# Editing a nanobody against staphostatin B

Staphostatin B is a cysteine protease inhibitor from Staphylococcus. The site in question combines several of its strands with a loop near its C-terminus.

Target sequence: MDKININVKYLESLSKAEEELLNHFKGEWISQDDSLSVNIRILFAEPSDLEDIYDIKTISTTDNELTLSQTSTQDFVVCLKKKDLQHISYEVMDIEGIGSSKPYLLEKG

Starting nanobody: QVQLQESGGGLVQAGGSLRLSCAASGSSISDLYVGWYRQAPGKQREFVAISSDDIELTAGSVKGRFTISRDNAKNTVYLQMNSLEPEDTAVYYCNVLTPLGAYWGQGTQVTVSA

The predicted pose of the binder on its target:
Amino acid sequence: MDKININVKYLESLSKAEEELLNHFKGEWISQDDSLSVNIRILFAEPSDLEDIYDIKTISTTDNELTLSQTSTQDFVVCLKKKDLQHISYEVMDIEGIGSSKPYLLEKG
Amino acid sequence: QVQLQESGGGLVQAGGSLRLSCAASGSSISDLYVGWYRQAPGKQREFVAISSDDIELTAGSVKGRFTISRDNAKNTVYLQMNSLEPEDTAVYYCNVLTPLGAYWGQGTQVTVSA
Repeated sequence: MDKININVKYLESLSKAEEELLNHFKGEWISQDDSLSVNIRILFAEPSDLEDIYDIKTISTTDNELTLSQTSTQDFVVCLKKKDLQHISYEVMDIEGIGSSKPYLLEKG
Repeated sequence: QVQLQESGGGLVQAGGSLRLSCAASGSSISDLYVGWYRQAPGKQREFVAISSDDIELTAGSVKGRFTISRDNAKNTVYLQMNSLEPEDTAVYYCNVLTPLGAYWGQGTQVTVSA
């Protein structure tokens, strides 16, 4: 099982609806074949010993979508979409939007 | 982790051909998007081609001249470059997009002389 940690920097300018969508993505998410685990946390301060820190690039409550860019690099974008209360989709896209990883359907763990 | 090794670059005269290889290790490419990018001196890196099991896509600037292909048994992606022009001179990089992020090779130099 591949394990991914995503530490999202808190953004104070989010609306209440945007915060609710962001909070939906928090926690551990596991693919149906158990090949991938994604753990999403929200950071209110940057500890110096954390890796895998991401900035919110876009958030859309109409599309139920959150995109993230890693603070240290800009080689890819993580795209998260709410499917229902227990499922999200996860994929990695290049920054030009031309290609993507295989999208994963993840279930709340 | 996925590691990528490009090869096949070199010096070629205009109108010539080269085939680049991107050999992957540490993971199978059969579920992955593998792309080719290039960067000329003083320019931004630009998209050249991308392959998955389902799609092959090339940039408009090289359409009809470059072809991407893959051999899953050898865990390798190829870029066939025909009718090369001096403007194709660049370092060519392959990359792979995985759920863990993007992985890049170290690049291979292609130089096209007039």

All structures and binding changes here are computational predictions, not measurements. Numbering is sequential along each chain and follows no antibody scheme.

Initially, the binder's CDR3 lies against the strands, while its Tyr33 and Phe47 meet the target loop at Ile98 to Ser100. Each variant is compared with the parent sequence, meaning the best design so far.

## CDR3 and CDR1 against the strands and loop

The binder is altered by Leu97Ile + Leu100Phe, and its predicted grip on the target tightens. Ile97 keeps leucine's contacts with target Met93, Asp94 and Ser100 and adds Val92, while Phe100 takes over against target Asp2 and Ile4. Either hydrophobic shape may fit better than its predecessor. Both edits carry forward.

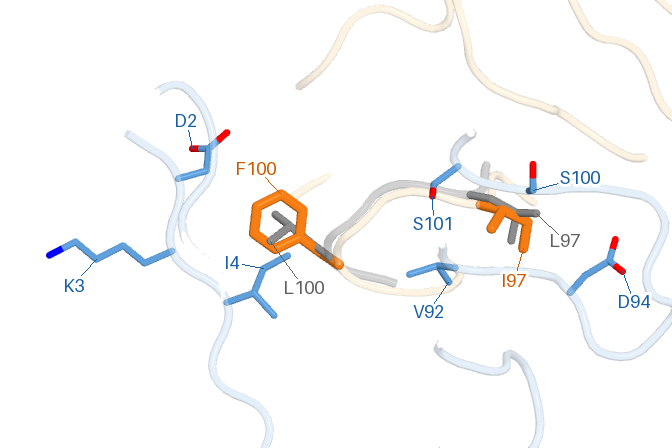
Leu97Ile + Leu100Phe, with old side chains gray, new ones orange, and target residues including Ile4 and Val92 blue. Each close-up shows one of several predicted models, with close polar atoms joined by dashes; the text counts only contacts that most of the models share.

Given Ile97Thr + Phe100Met, the variant is expected to fall far short of the parent sequence in binding. No reliable pose emerges, so I can only infer that polar threonine, flexible methionine or both serve these packing sites poorly.

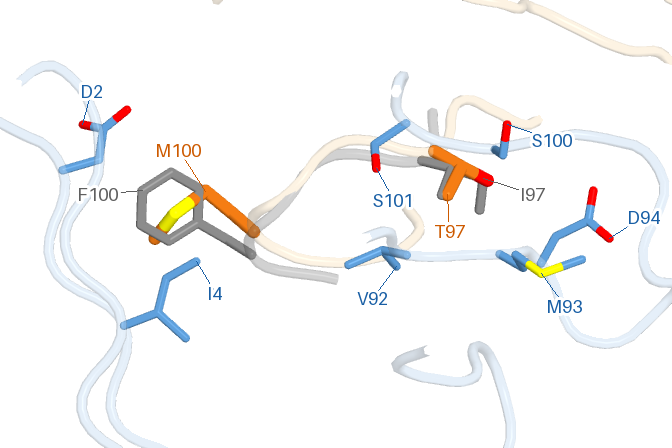
Ile97Thr + Phe100Met beside target Asp2, Ile4, Val92 and Asp94.

What is modeled next is Tyr33Thr + Ala102Pro, and it appears to enhance binding. Tyr33 rested against target Gly99 and Ser100, whereas the smaller threonine hydrogen-bonds to that serine's backbone. Pro102 meets target Phe76 as alanine did, and may stiffen CDR3. Both edits are kept, though their contributions cannot be separated.

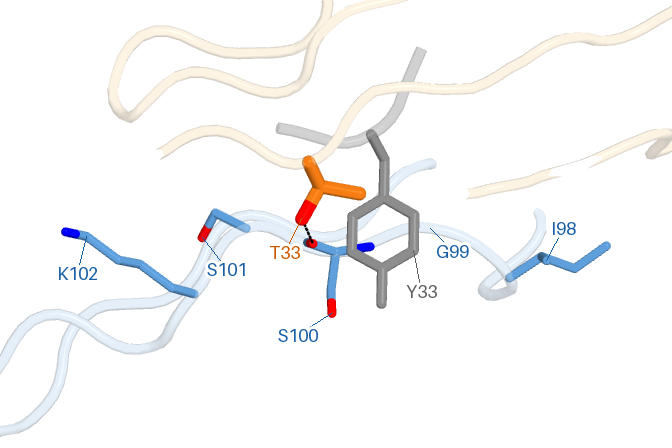
Tyr33Thr beside the target loop from Ile98 to Lys102.

Ile97Ser + Gly101Trp is a large predicted loss for binding. In the parent sequence, Ile97 lies against target Val92 and Gly99 to Ser101, and Gly101 just grazes target Phe76 and Val92. The variant cannot be placed with confidence. Serine may leave a hollow, and tryptophan may lack room.

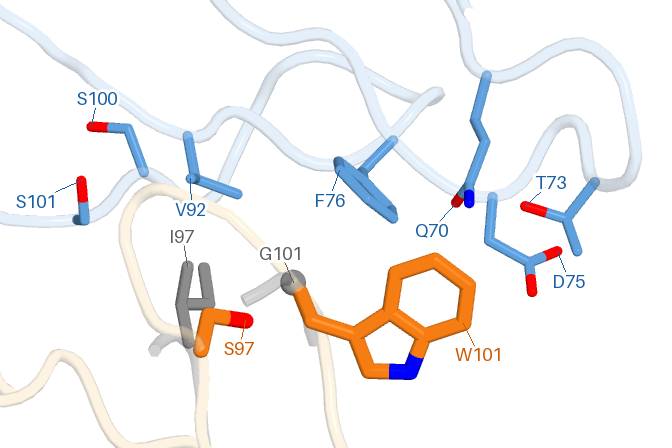
Ile97Ser + Gly101Trp laid onto the parent sequence's pose, near target Phe76, Val92 and Ser100.

## CDR2 and the edge of the site

If you make Ser52Lys in this binder, predicted binding goes up. Serine had no stable partner, but lysine forms a salt bridge with target Glu91 and hydrogen-bonds to target Ser100 and the Ser101 backbone. Its reach and positive charge probably suit this polar spot. As the only edit, it earns the credit, and it stays.

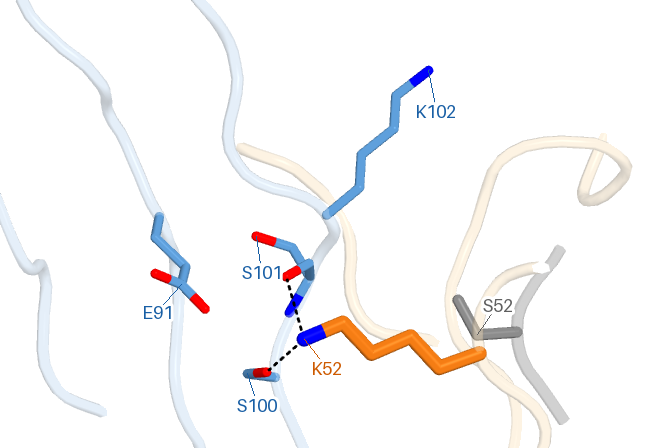
Ser52Lys with target Glu91, Ser100, Ser101 and Lys102.

Altering the binder by Glu56Pro + Leu57Thr tightens its modeled grip. Neither position holds a steady contact with the target before or after, so the contacts don't explain the gain. Both edits join the parent sequence.

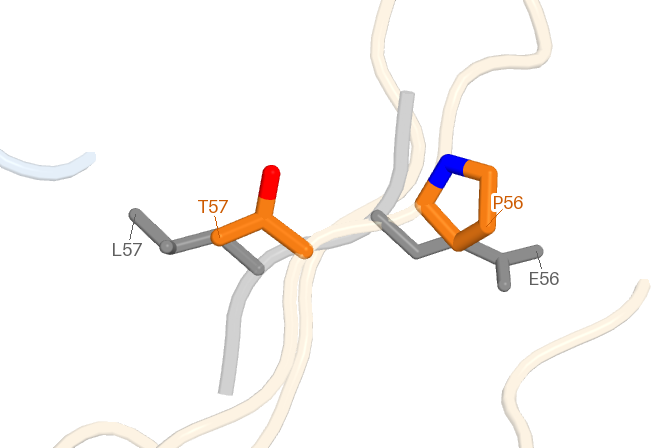
Glu56Pro + Leu57Thr, with no target residue near enough to draw.

With Asp31Gly + Leu32Asp + Thr98Asn, the variant is expected to surpass the parent sequence in binding. Binder position 31 gives up a salt bridge to target Lys102, position 32 still brushes target Tyr104, and Asn98 grazes target Ser101 as well as Val92.

Elsewhere, binder Tyr37 gains contact with target Gly97 and a hydrogen bond to the target's Ile98 backbone, and binder Ile97 regains target Asp94. The benefit may therefore be indirect. All three edits carry forward.

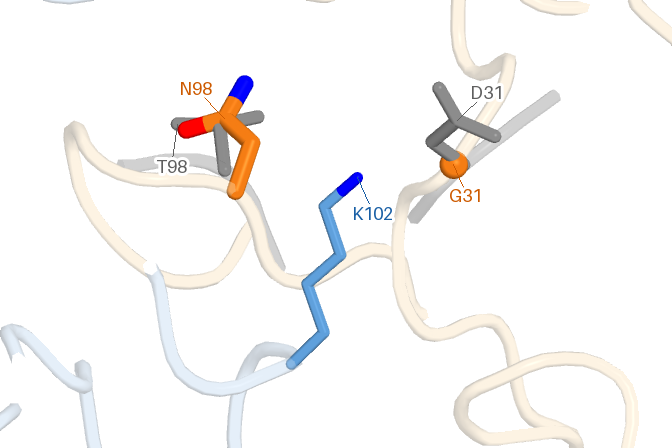
Thr98Asn and Asp31Gly, shown with target Lys102.

## CDR3 packing and its neighbors

Modeling Asp53Tyr + Ile97Tyr suggests that the pair impairs binding. Tyr53 settles against target Lys102 and Pro103, where aspartate only skimmed the lysine. Tyr97 hydrogen-bonds to target Asp94 but no longer meets target Val92, and binder Tyr37 loses its loop contacts. A new polar bond may be poor compensation for isoleucine's nonpolar fit.

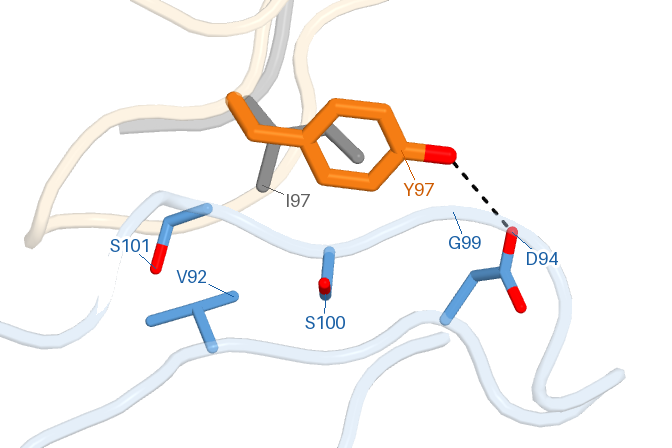
Ile97Tyr among target Val92, Asp94 and Gly99 to Ser101.

Pro99Tyr is predicted to be roughly binding-neutral. Tyrosine preserves proline's contacts with target Leu36 and Tyr104 and its backbone hydrogen bond to target Tyr90. It also lies against target Asp2, Ile4 and Tyr90, and hydrogen-bonds to that aspartate. The extra contacts bring no clear benefit, perhaps because proline's rigidity is lost, and Pro99 stays.

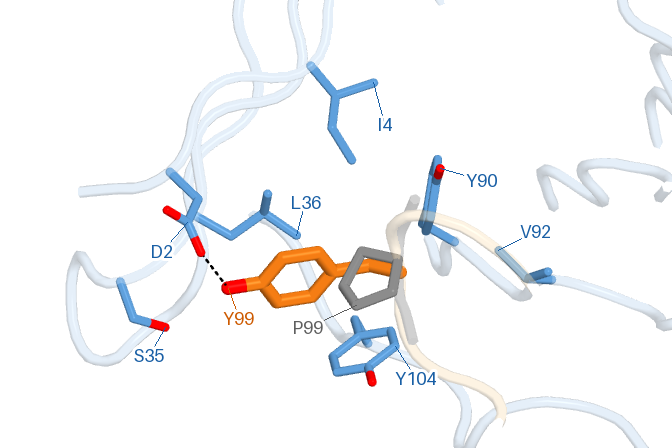
Pro99Tyr with target Asp2, Ile4, Leu36, Tyr90 and Tyr104.

If you make Asp32Asn + Lys52Pro + Ile97Gln, predicted binding drops sharply, and there is no trustworthy pose to inspect. Proline cannot supply lysine's salt bridge to target Glu91, and glutamine puts a polar amide where isoleucine met target Val92. Either seems a likelier cause than the edit to binder Asp32, which hardly touched the target.

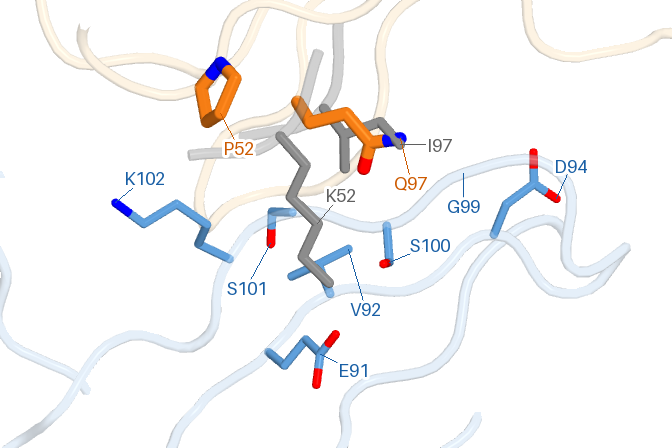
Ile97Gln and Lys52Pro near target Glu91, Val92, Asp94 and Ser100.

The binder is altered by Phe100Val + Pro102Tyr, and its computed grip loosens greatly. Valine still reaches target Asp2 but loses Ile4, the phenyl ring's hydrophobic partner. Tyr102 adds target Asp75 to proline's contacts with Phe76 and Asp94. Meanwhile, binder Tyr37 leaves the loop and binder Ile97 loses target Asp94. Too little bulk at 100, a shifted CDR3 or both could be responsible.

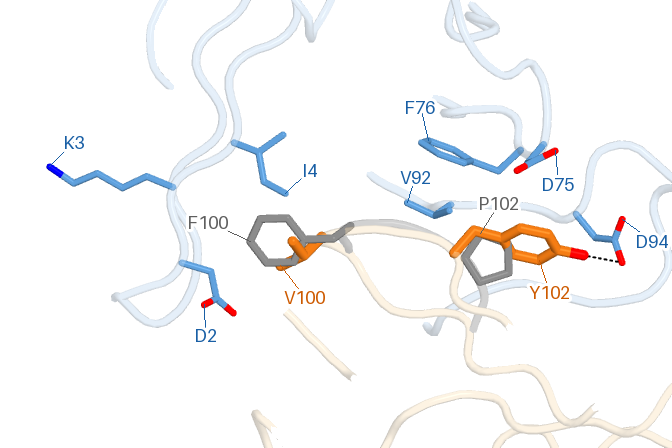
Phe100Val + Pro102Tyr with target Asp2, Ile4, Asp75 and Phe76.

Given Asp32Met + Pro102Asn, expected binding falls far below that of the parent sequence. Met32 loses the faint contact with target Tyr104. Asn102 hydrogen-bonds to the target's Asp75 backbone and retains Phe76, but both it and binder Ile97 lose target Asp94, and binder Tyr37 again lets go. A polar amide may be a poor neighbor for the target's phenyl ring.

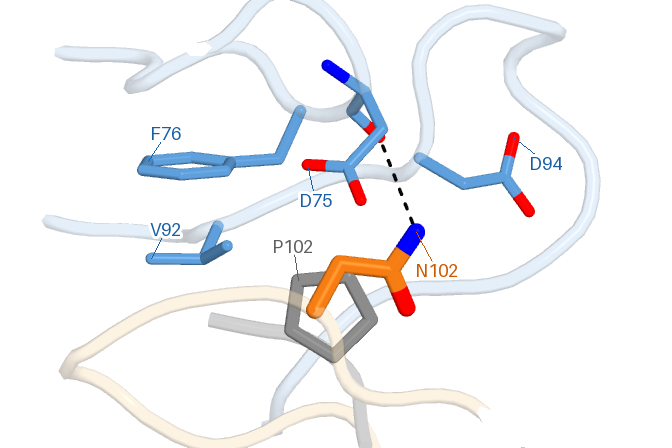
Pro102Asn beside target Asp75, Phe76, Val92 and Asp94.

The case modeled here is Asp53Gly + Pro102Ala, which appears to impair binding. Gly53 loses a light touch on target Lys102. Alanine merely skims target Asp75 and Phe76, where proline sat against Phe76 and Asp94. The salt bridge from binder Lys52 also goes, along with binder Tyr37's hydrogen bond and binder Trp104's contact with target Glu96, suggesting effects well beyond the edited positions.

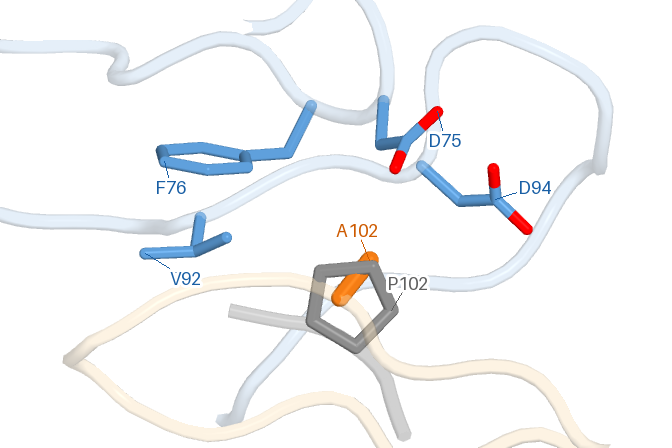
Pro102Ala with target Asp75, Phe76, Val92 and Asp94.

Asn95Asp + Pro99Asp is a heavy loss for predicted binding. Asn95 hydrogen-bonded to target Asp94, and Pro99 nestled against target Leu36 and Tyr104. With no dependable pose, the reasons are inferred: one new carboxylate could repel the target's aspartate, and the other would be costly to bury against a hydrophobic patch.

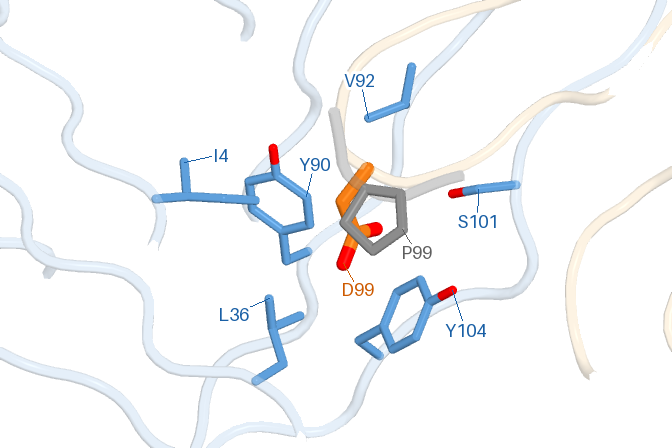
Pro99Asp laid onto the parent sequence's pose, near target Leu36, Tyr90 and Tyr104.

## Around target Lys102 and Phe76

Make Asp53Glu + Asp54Gly in this binder, and modeled binding goes up. Glu53 rests against target Lys102, which the shorter aspartate scarcely reached, and their opposite charges should be compatible. Position 54 has no stable contact either way, though glycine might ease the CDR2 turn. Both edits are kept.

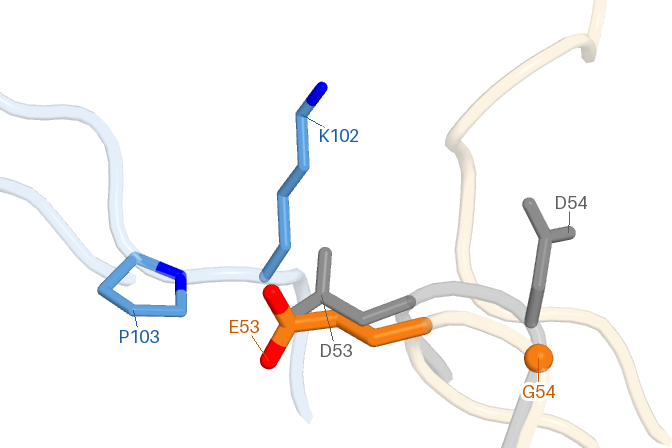
Asp53Glu + Asp54Gly beside target Lys102 and Pro103.

Altering the binder by Gly31Val + Pro102Leu leaves its predicted grip about as it was. Val31 brushes target Tyr104 in addition to Lys102, while Leu102 keeps target Phe76 and trades Asp94 for Asp75. Binder Tyr37 and Trp104 lose their loop contacts, so those are apparently not indispensable. Leucine may be an adequate nonpolar stand-in for proline, but neither edit is adopted.

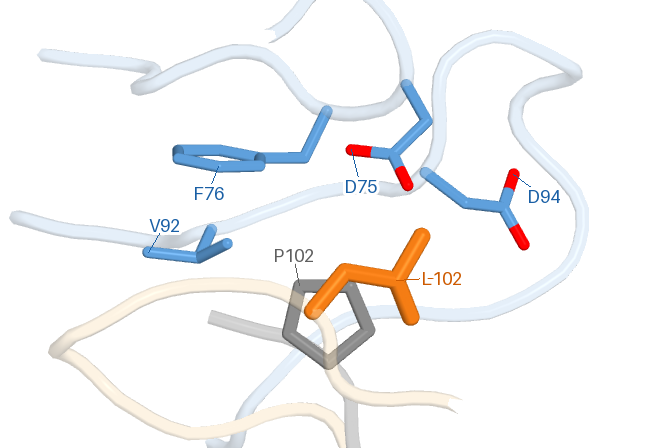
Pro102Leu near target Asp75, Phe76, Val92 and Asp94.

## The whole interface

The best design is Asp31Gly + Leu32Asp + Tyr33Thr + Ser52Lys + Asp53Glu + Asp54Gly + Glu56Pro + Leu57Thr + Leu97Ile + Thr98Asn + Leu100Phe + Ala102Pro. It is predicted to bind far better than the starting nanobody, with a confidently modeled interface.

Final sequence: QVQLQESGGGLVQAGGSLRLSCAASGSSISGDTVGWYRQAPGKQREFVAISKEGIPTTAGSVKGRFTISRDNAKNTVYLQMNSLEPEDTAVYYCNVINPFGPYWGQGTQVTVSA

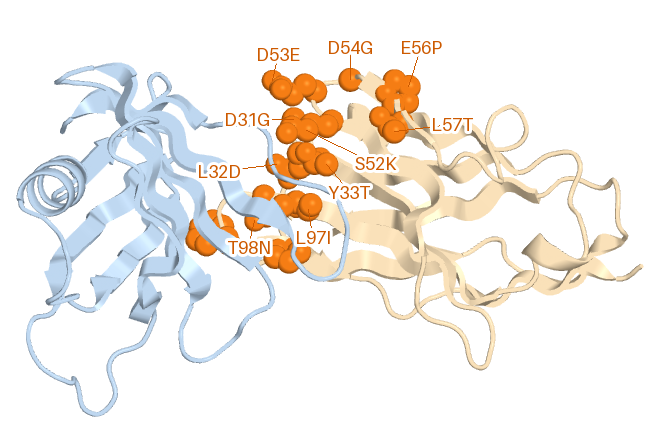
The final complex, with the target pale blue, the binder pale orange and side chains that differ from the start as orange spheres.

The predictions favor a nonpolar CDR3 core. That means Ile97 against target Val92 and the loop, Pro99 (or tyrosine) against target Leu36 and Tyr104, Phe100 reaching target Ile4, and Pro102 (or perhaps leucine) on target Phe76.

Around that core, they favor well-placed polar groups: most clearly Lys52 for target Glu91, then Thr33 for the target's Ser100 backbone and Glu53 beside target Lys102. The binder's framework holds target Glu96 to Ile98 through Tyr37, Phe47, Trp104 and a salt bridge from Arg45.

They disfavor variants with polar side chains or tyrosine at binder position 97, valine at 100, tryptophan at 101, alanine, asparagine or tyrosine at 102, or aspartates at 95 and 99. Each of those warnings comes from combined edits, so treat the blame on any single residue as tentative.